Mutational analysis of a minibinder against a bacterial DUF4387 protein

The target is a bacterial DUF4387 domain-containing protein.

Target sequence: MTTTTTTTTTTTDHRTIGDVAELVRSKNAGPFWVTLDVFCDDDASFALVAADGVVTESRIAAAYRVDADHVRIFRMPNIRVVKVSFPRRVSSGSALDHDVHAGQQHVPLQRIPLTPEVC

Starting binder sequence: SPMKTIKELKAEARELVKELPPEVLEIAGIFGVSVIDENEEVEPKHLGMFIASYQAIVDILEAEIAARQ

The two are predicted to dock like this:
């Protein structure tokens, strides 16, 4: 009896926001807020990023360790942008501790999967 | 036809933020403070999408002001 844990390497859709977006950027919005933008080049890429269940309050809250109730998401089809905003997490740890990726605030958003979140 | 620059759009947004009451500052904090920050590096291929993004911020702020009259 062989119970092989088959690690199936599949080429099915494992794409992330970073795979289809033209640009993902972050900016500080004053001392207490982070704003992130997902810029898309065409309607097809925007449809993938803007689809229900892709960019969600819960996924953002988990990725950035913030309260989901404070996450704001704006879908701007006219300019093919999804904008995300939330309060900066107030960390009791050192701002420069060794797990800090200073200037890399956009990376967790880039890694969000295009597979819709199931309710 | 007139073409607005990122600098001009940021300046418009900064002035519009001054017209909004405190309860809208949370929204303005999300949009308006980012337009106050200067010295953005923008690759030429992304200039159009950045201009459009700042114009959308201006339009949102104008709509908020108009809604309160």
């Amino acid at each position: 009896m062989t119970t092989t844990t088959t690690t199936t390497t599949t080429t099915t859709d494992h794409r992330t926001i970073g795979d289809v977006a033209e640009l993902v950027r972050s900016k500080n919005a004053g001392p207490f807020w982070v704003t992130l933008d997902v810029f898309c080049d065409d309607d097809a890429s925007f449809a993938l990023v803007a689809a229900d269940g892709v960019v969600t309050e819960s996924r953002i809250a988990a990725a950035y360790r913030v309260d989901a109730d404070h996450v704001r998401i704006f879908r701007m089809p006219n300019i093919r942008v999804v904008k995300v905003s939330f309060p900066r997490r107030v960390s009791s740890g050192s701002a420069l501790d060794h797990d800090v990726h200073a200037g890399q605030q956009h990376v967790p958003l880039q890694r969000i999967p295009l597979t819709p979140e199931v309710c | 036809s007139p073409m607005k620059t990122i600098k001009e759009l940021k300046a418009e947004a900064r002035e519009l933020v001054k017209e909004l009451p405190p309860e809208v500052l949370e929204i303005a904090g999300i949009f308006g403070v980012s337009v106050i920050d200067e010295n953005e590096e923008v690759e030429p291929k992304h200039l159009g999408m950045f201009i459009a993004s700042y114009q959308a911020i201006v339009d949102i702020l104008e709509a908020e002001i108009a809604a309160r009259q």

All structures and effects on binding described here are computational predictions and have yet to be checked by experiment.

The first design carries E40Q/Y54F, and its predicted affinity decreases sharply. In the starting binder, Glu40 sits in a loop and forms salt bridges with the target's Arg25 and Lys27, while Tyr54 in helix 3 only grazes Arg25. The mutations remove a negative charge and a hydroxyl beside these basic residues, and the variant cannot be placed reliably on the target. Either may be responsible, and the starting sequence remains the template, the best design so far.

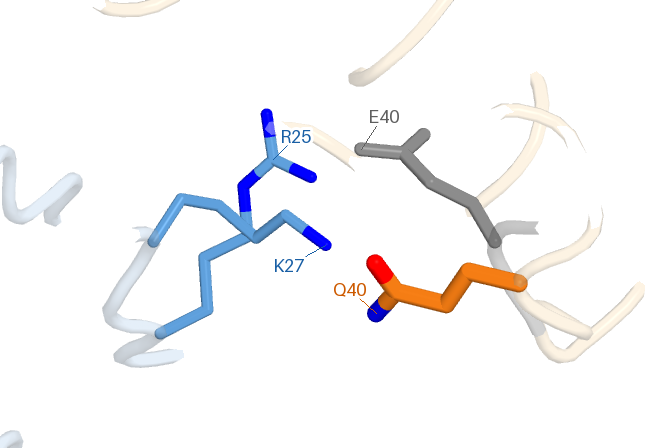
E40Q laid onto the earlier pose beside target Arg25 and Lys27, with the old side chain in gray, the new one in orange and target residues in blue. Throughout, dashed lines are the polar contacts of just the one model drawn; the text counts only contacts that most of the models share.

S53Y, in helix 3, produces a large increase in predicted affinity. The binder's Ser53 contacts only Phe39 of the target. Tyrosine reaches much farther across the target's strands, lying against Arg25, Asp37, Phe39, Ile79 and Val81 and hydrogen bonding with Arg25, Asp37 and Lys83. A ring tipped with a hydroxyl appears well suited to this mixture of nonpolar and charged groups. This design becomes the template.

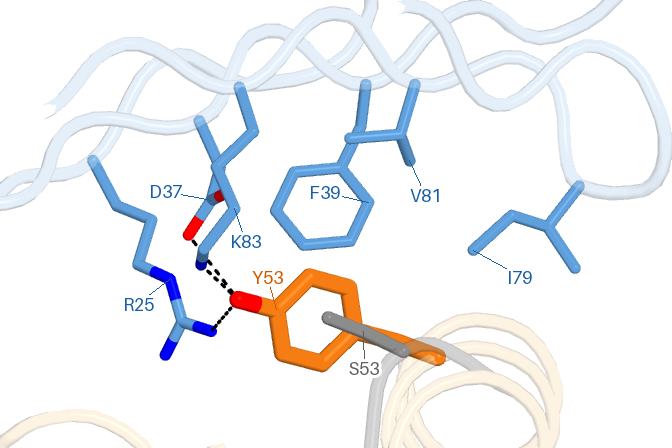
S53Y among target Arg25, Asp37, Phe39, Ile79, Val81 and Lys83.

With I60M, predicted affinity is essentially unchanged. Farther along helix 3, isoleucine and methionine alike make only glancing contact with the target's Met76. The binder's Val35 gains a contact with target Ala29, without evident benefit. Position 60 seems too peripheral for this hydrophobic exchange to matter, and the template keeps isoleucine.

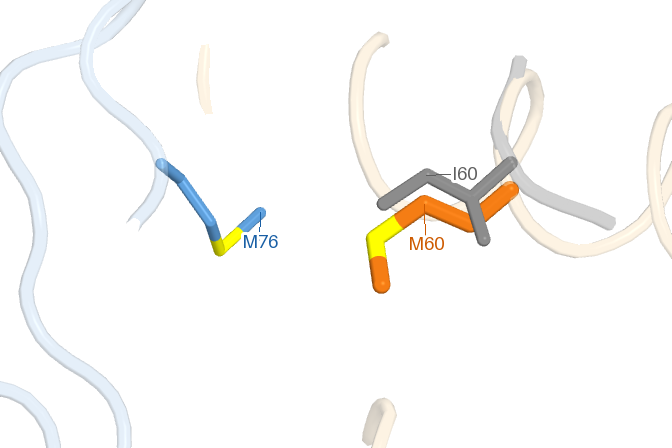
I60M near target Met76.

The predicted effect of P21A is positive. Neither residue at this helix 1 position makes stable contact with the target. Elsewhere, the binder's Ile30 gains contact with target Arg72 and its Phe50 loses contact with target Arg25. Replacing proline could relax the local backbone, but the contacts offer no clear explanation. Ala21 joins Tyr53 in the template.

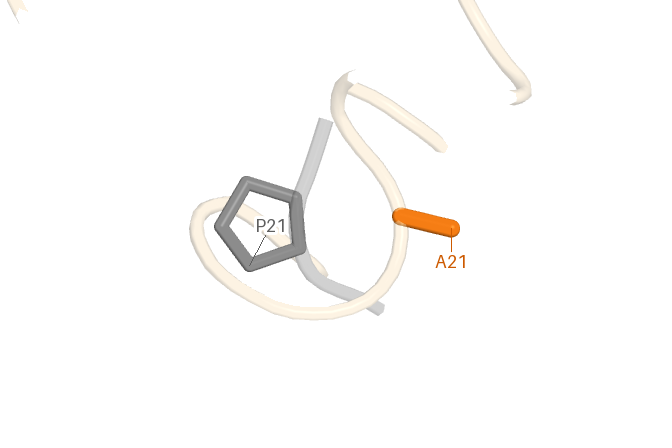
P21A, with the old binder laid onto the new pose and no target residue close enough to be drawn.

S34D decreases predicted affinity. Ser34 in the binder's helix 2 hydrogen bonds with target Lys83, whereas the aspartate merely brushes target Gly30. The binder's neighboring Val33 also loses contact with the target's Lys27 and Asn28, and Ile30 separates from Arg72. A small neutral side chain may fit here more easily than a charged one, and serine is retained.

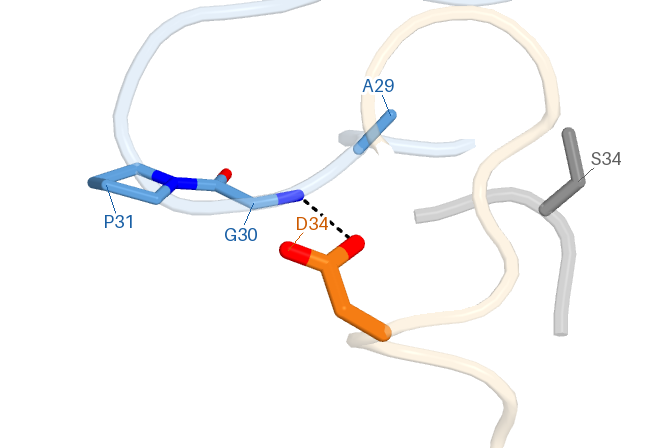
S34D near target Ala29, Gly30 and Pro31, with the old binder laid onto the new pose.

For I27L, the predicted effect is negative. This helix 2 position has no lasting target contact with either side chain. The binder's Asp37 gains a salt bridge to target Lys27, while its Lys45 loses one to target Glu22. The different branching of leucine might alter the binder's own packing, although the contacts do not establish a cause. The template is unchanged.

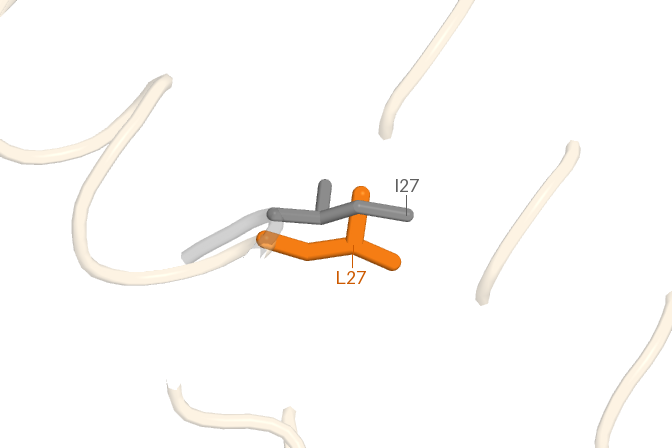
I27L, with no target residue close enough to be drawn.

Combining V33A/H46Y lowers predicted affinity substantially. The binder's Val33 rests against the target's Lys27, Asn28 and Trp33, and alanine keeps none of these contacts. In helix 3, His46 hydrogen bonds with target Glu22, whereas tyrosine lies against Leu23 instead. The whole binder shifts, drawing its Ile30 away from target Trp33 and Arg72. Since both helices are altered at once, the loss cannot be assigned to one mutation, and neither is adopted.

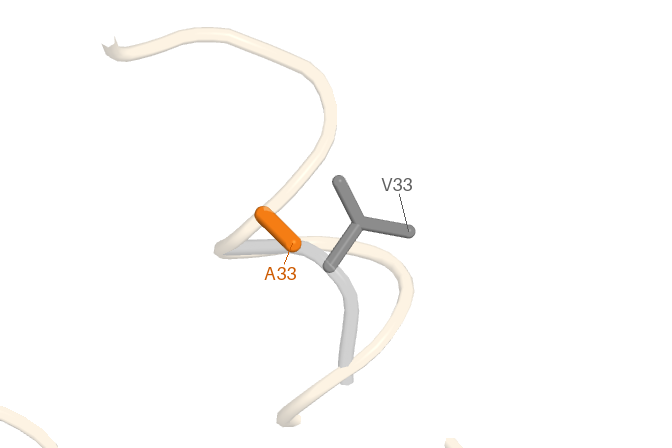
V33A, with the old binder laid onto the new pose and no target residue close enough to be drawn.

S34D/H46Y has a negative predicted effect. Here the binder's Asp34 forms a salt bridge with target Lys83 and touches Thr35, but it also approaches the like charge of target Asp37. Tyr46 hydrogen bonds with target Glu22, including its backbone, and contacts Leu23, while the binder's Lys45 loses its salt bridge to Glu22. The new interactions may be offset by this loss and by repulsion. S34D is already unfavorable alone, so the role of Tyr46 is unclear, and the template stands.

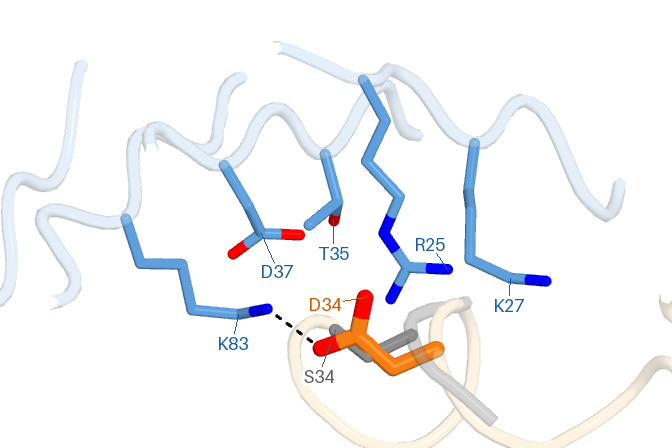
S34D among target Arg25, Lys27, Thr35, Asp37 and Lys83.

Predicted affinity falls steeply with K45G/Y54A. In the template, Lys45 forms a salt bridge with target Glu22 and Tyr54 a hydrogen bond with target Arg25, and neither shortened residue maintains contact with the target. Glycine may also destabilize helix 3. The result is consistent with these polar contacts being useful, though it does not separate their contributions. Both original residues stay.

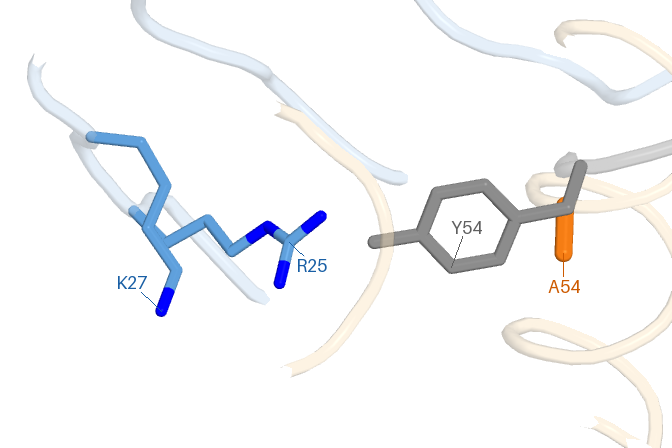
Y54A beside target Arg25 and Lys27.

E38L brings a large decrease in predicted affinity. Glu38, in the loop between the binder's helices 2 and 3, forms a salt bridge with target Lys27, and leucine finds no steady partner in its place. The binder's Ile30 and Val33 lose contacts as well. The loop probably benefits from negative charge facing this lysine, and the template retains glutamate.

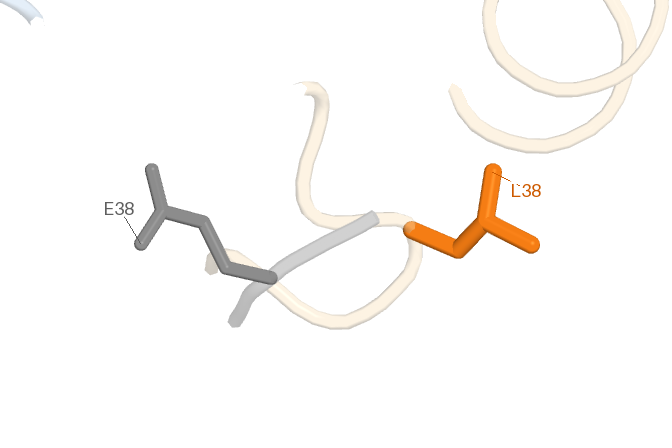
E38L, with the old binder laid onto the new pose and no target residue close enough to be drawn.

The predicted effect of F31Y/S34W, both in helix 2, is strongly negative. Tyr31 preserves the contact of Phe31 with target Lys83 and adds a backbone hydrogen bond to it. Trp34, however, gives up the serine's hydrogen bond to Lys83 and lies against the target's Ala29 and Gly30. The salt bridge from binder Glu26 to target Arg72 also disappears. The bulky tryptophan may disturb how the helix sits, but neither mutation is tested alone, and the pair is discarded.

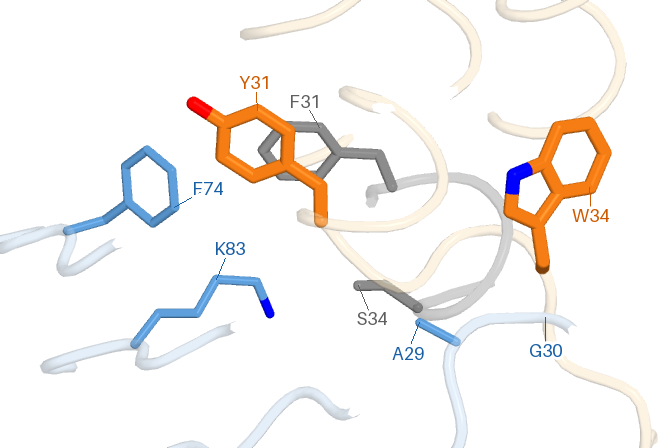
S34W and F31Y near target Ala29, Gly30, Phe74 and Lys83, with the old binder laid onto the new pose.

Y53M markedly decreases predicted affinity. Methionine still touches the target's Asp37 and Phe39, but it lacks the tyrosine's hydrogen bonds to Arg25, Asp37 and Lys83 and no longer reaches Ile79 or Val81. New backbone hydrogen bonds from helix 2 do not make up the difference. A flexible hydrophobic chain appears to be a poor substitute at this site, so Tyr53 remains.

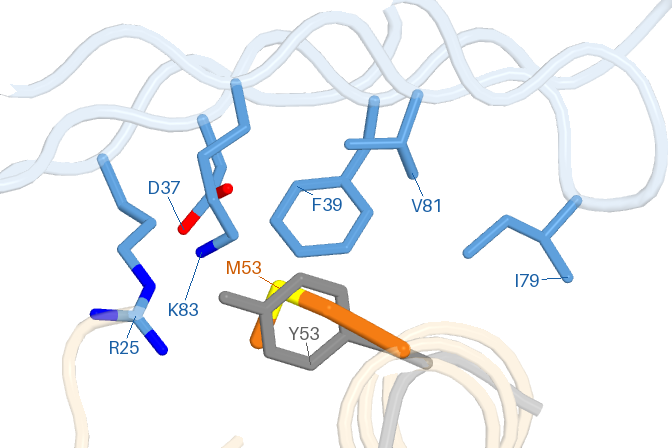
Y53M among target Arg25, Asp37, Phe39, Ile79, Val81 and Lys83.

With E26L, predicted affinity decreases. Glu26 in the binder's helix 2 lies against the target's Trp33 and Arg72 and forms a salt bridge with the arginine. Leucine might seem a natural partner for tryptophan, yet it hardly reaches Trp33, and the binder's Ile30 loses that contact too. The missing charge pair is a likely cause, and the mutation is not kept.

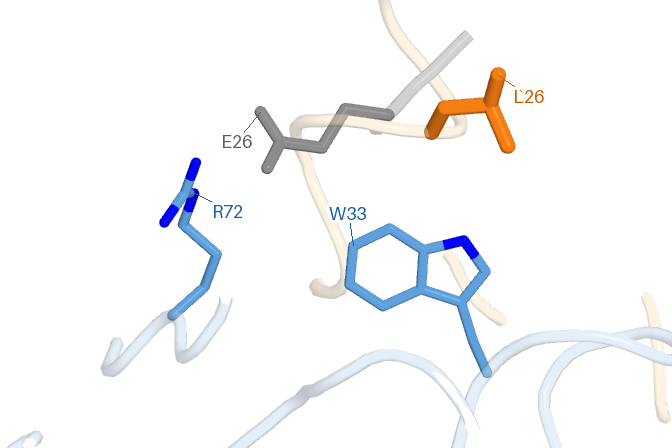
E26L beside target Trp33 and Arg72.

E23Y/V33A increases predicted affinity. Position 23 in helix 1 has no stable target contact before or after. Ala33 exchanges the valine's contacts with target Lys27, Asn28 and Trp33 for contacts with Ala29 and Thr35. The binder's Phe31 gains contact with target Phe74 and its Asp37 forms a salt bridge with target Lys27, although Tyr53 separates from Arg25. A smaller residue may let helix 2 settle differently, but V33A fares poorly alongside H46Y, so it cannot be credited alone. Both mutations enter the template.

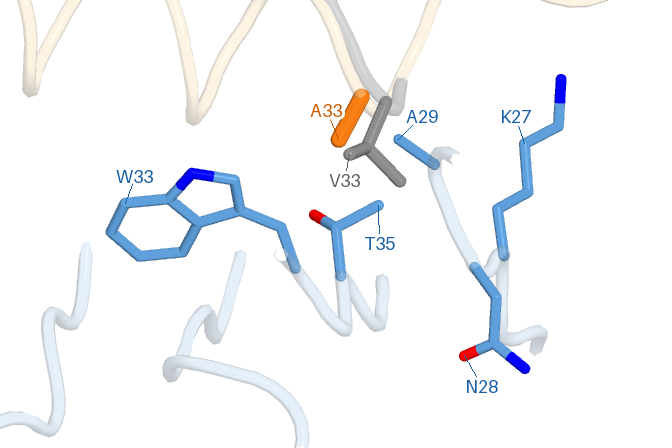
V33A among target Lys27, Asn28, Ala29, Trp33 and Thr35.

D37A has a strongly negative predicted effect. The mutation removes the loop carboxylate that pairs with target Lys27 in the new template, and no dependable binding pose is obtained. Together with E38L, this suggests that the acidic loop helps to position the binder against the target's basic patch. The binder keeps Asp37.

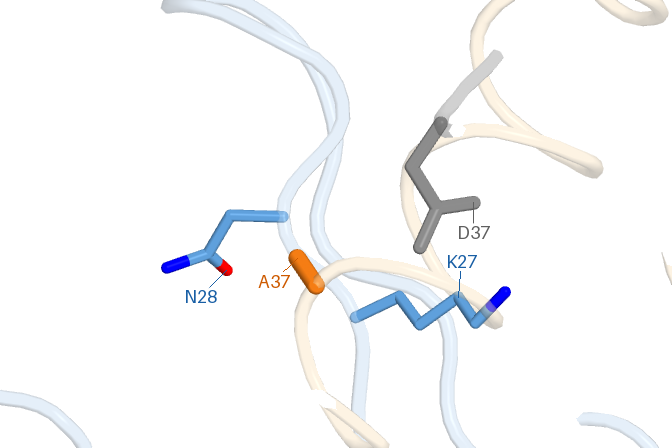
D37A laid onto the earlier pose beside target Lys27 and Asn28.

Predicted affinity decreases with E26Q. Glutamine is nearly the size of glutamate and still touches target Arg72, but the salt bridge and the contact with target Trp33 are gone. Since leucine and glutamine both fall short, the negative charge probably matters more here than size or polarity alone. Glu26 stays in the template.

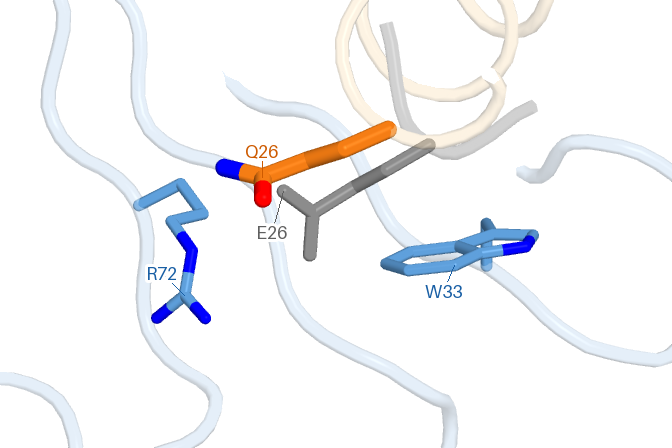
E26Q beside target Trp33 and Arg72.

Y53F/A56L causes a large drop in predicted affinity. In the template, Tyr53 hydrogen bonds with the target's Asp37 and Lys83, and Ala56, a turn farther along helix 3, sits against target Ile79. The pair removes the hydroxyl and adds bulk nearby, possibly crowding the interface. The variant's pose is too uncertain for its contacts to be interpreted, and it is set aside.

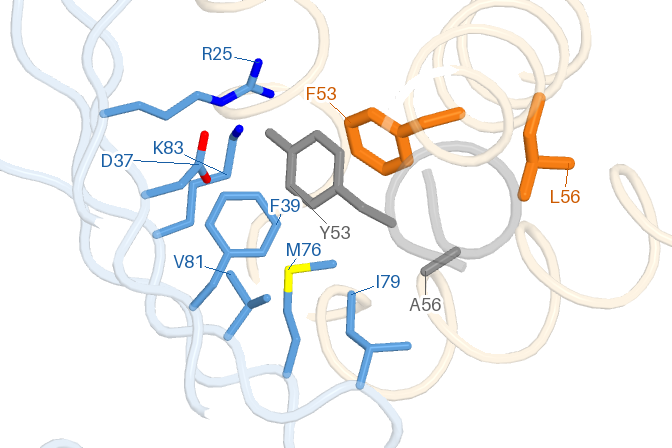
Y53F and A56L laid onto the earlier pose among target Arg25, Asp37, Phe39, Met76, Ile79, Val81 and Lys83.

On its own, Y53F has a negative predicted effect. Phenylalanine preserves the ring's contacts with the target's Asp37, Phe39, Ile79 and Val81, but cannot hydrogen bond with Asp37 or Lys83. The binder's Tyr54 also loses a hydrogen bond to target Lys27. The hydroxyl therefore appears to contribute beyond the ring itself, and tyrosine is retained. The loss is milder than with Y53F/A56L, implying that Leu56 adds a penalty, at least beside Phe53.

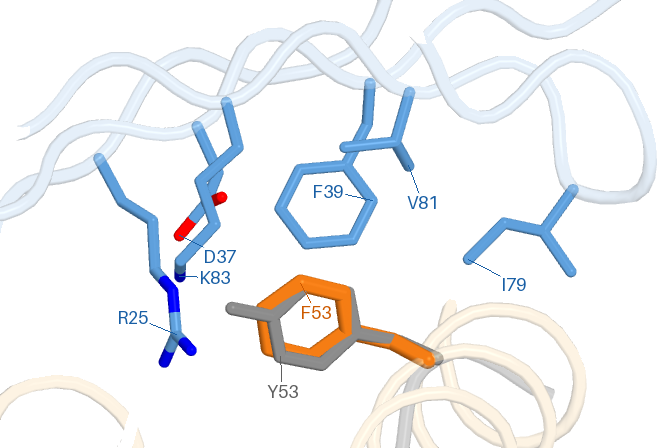
Y53F among target Arg25, Asp37, Phe39, Ile79, Val81 and Lys83.

The best design overall carries P21A/E23Y/V33A/S53Y. Its interface is modelled with confidence, and its predicted affinity is far higher than that of the starting binder.

Final binder sequence: SPMKTIKELKAEARELVKELAPYVLEIAGIFGASVIDENEEVEPKHLGMFIAYYQAIVDILEAEIAARQ

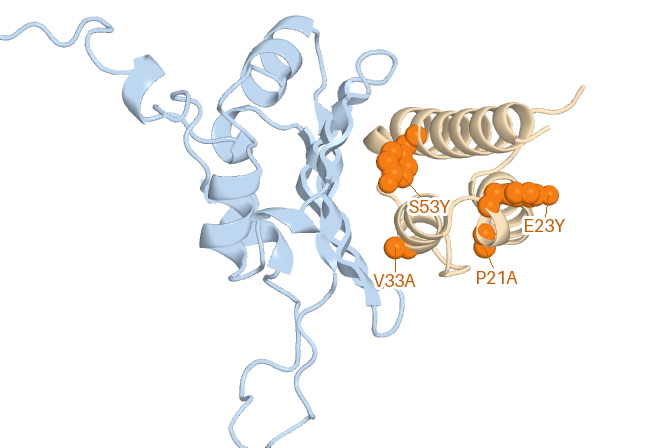
The final complex, with the target in pale blue, the binder in pale orange and the side chains that differ from the start as orange spheres.

Against this target, the predictions most clearly favor tyrosine at binder position 53, with its ring against the target's Phe39, Ile79 and Val81 and its hydroxyl bonded to the target's Asp37 and Lys83. They also favor acidic binder residues facing basic ones: Glu26 opposite Arg72, and Asp37 and Glu38 in the loop near Lys27, although the Glu38 salt bridge is not seen in the final model. Changes to the binder's Glu40 and Tyr54, which meet Arg25 and Lys27, and to its Lys45 and His46, which meet Glu22, are unfavorable but are tested only in pairs.

The modelled hydrophobic contacts come from the binder's Ile30 and Phe31 around target Phe74, and from its Met49 and Phe50 against target Leu23 and Phe39, though their importance is not tested individually. Small residues appear to suit binder positions 34 and 56, and alanine serves at position 33 in combination with Tyr23. The predictions argue against neutralizing the acidic contacts, replacing Tyr53 with methionine or phenylalanine, placing aspartate at position 34 and, less certainly, adding bulk at 34 or 56.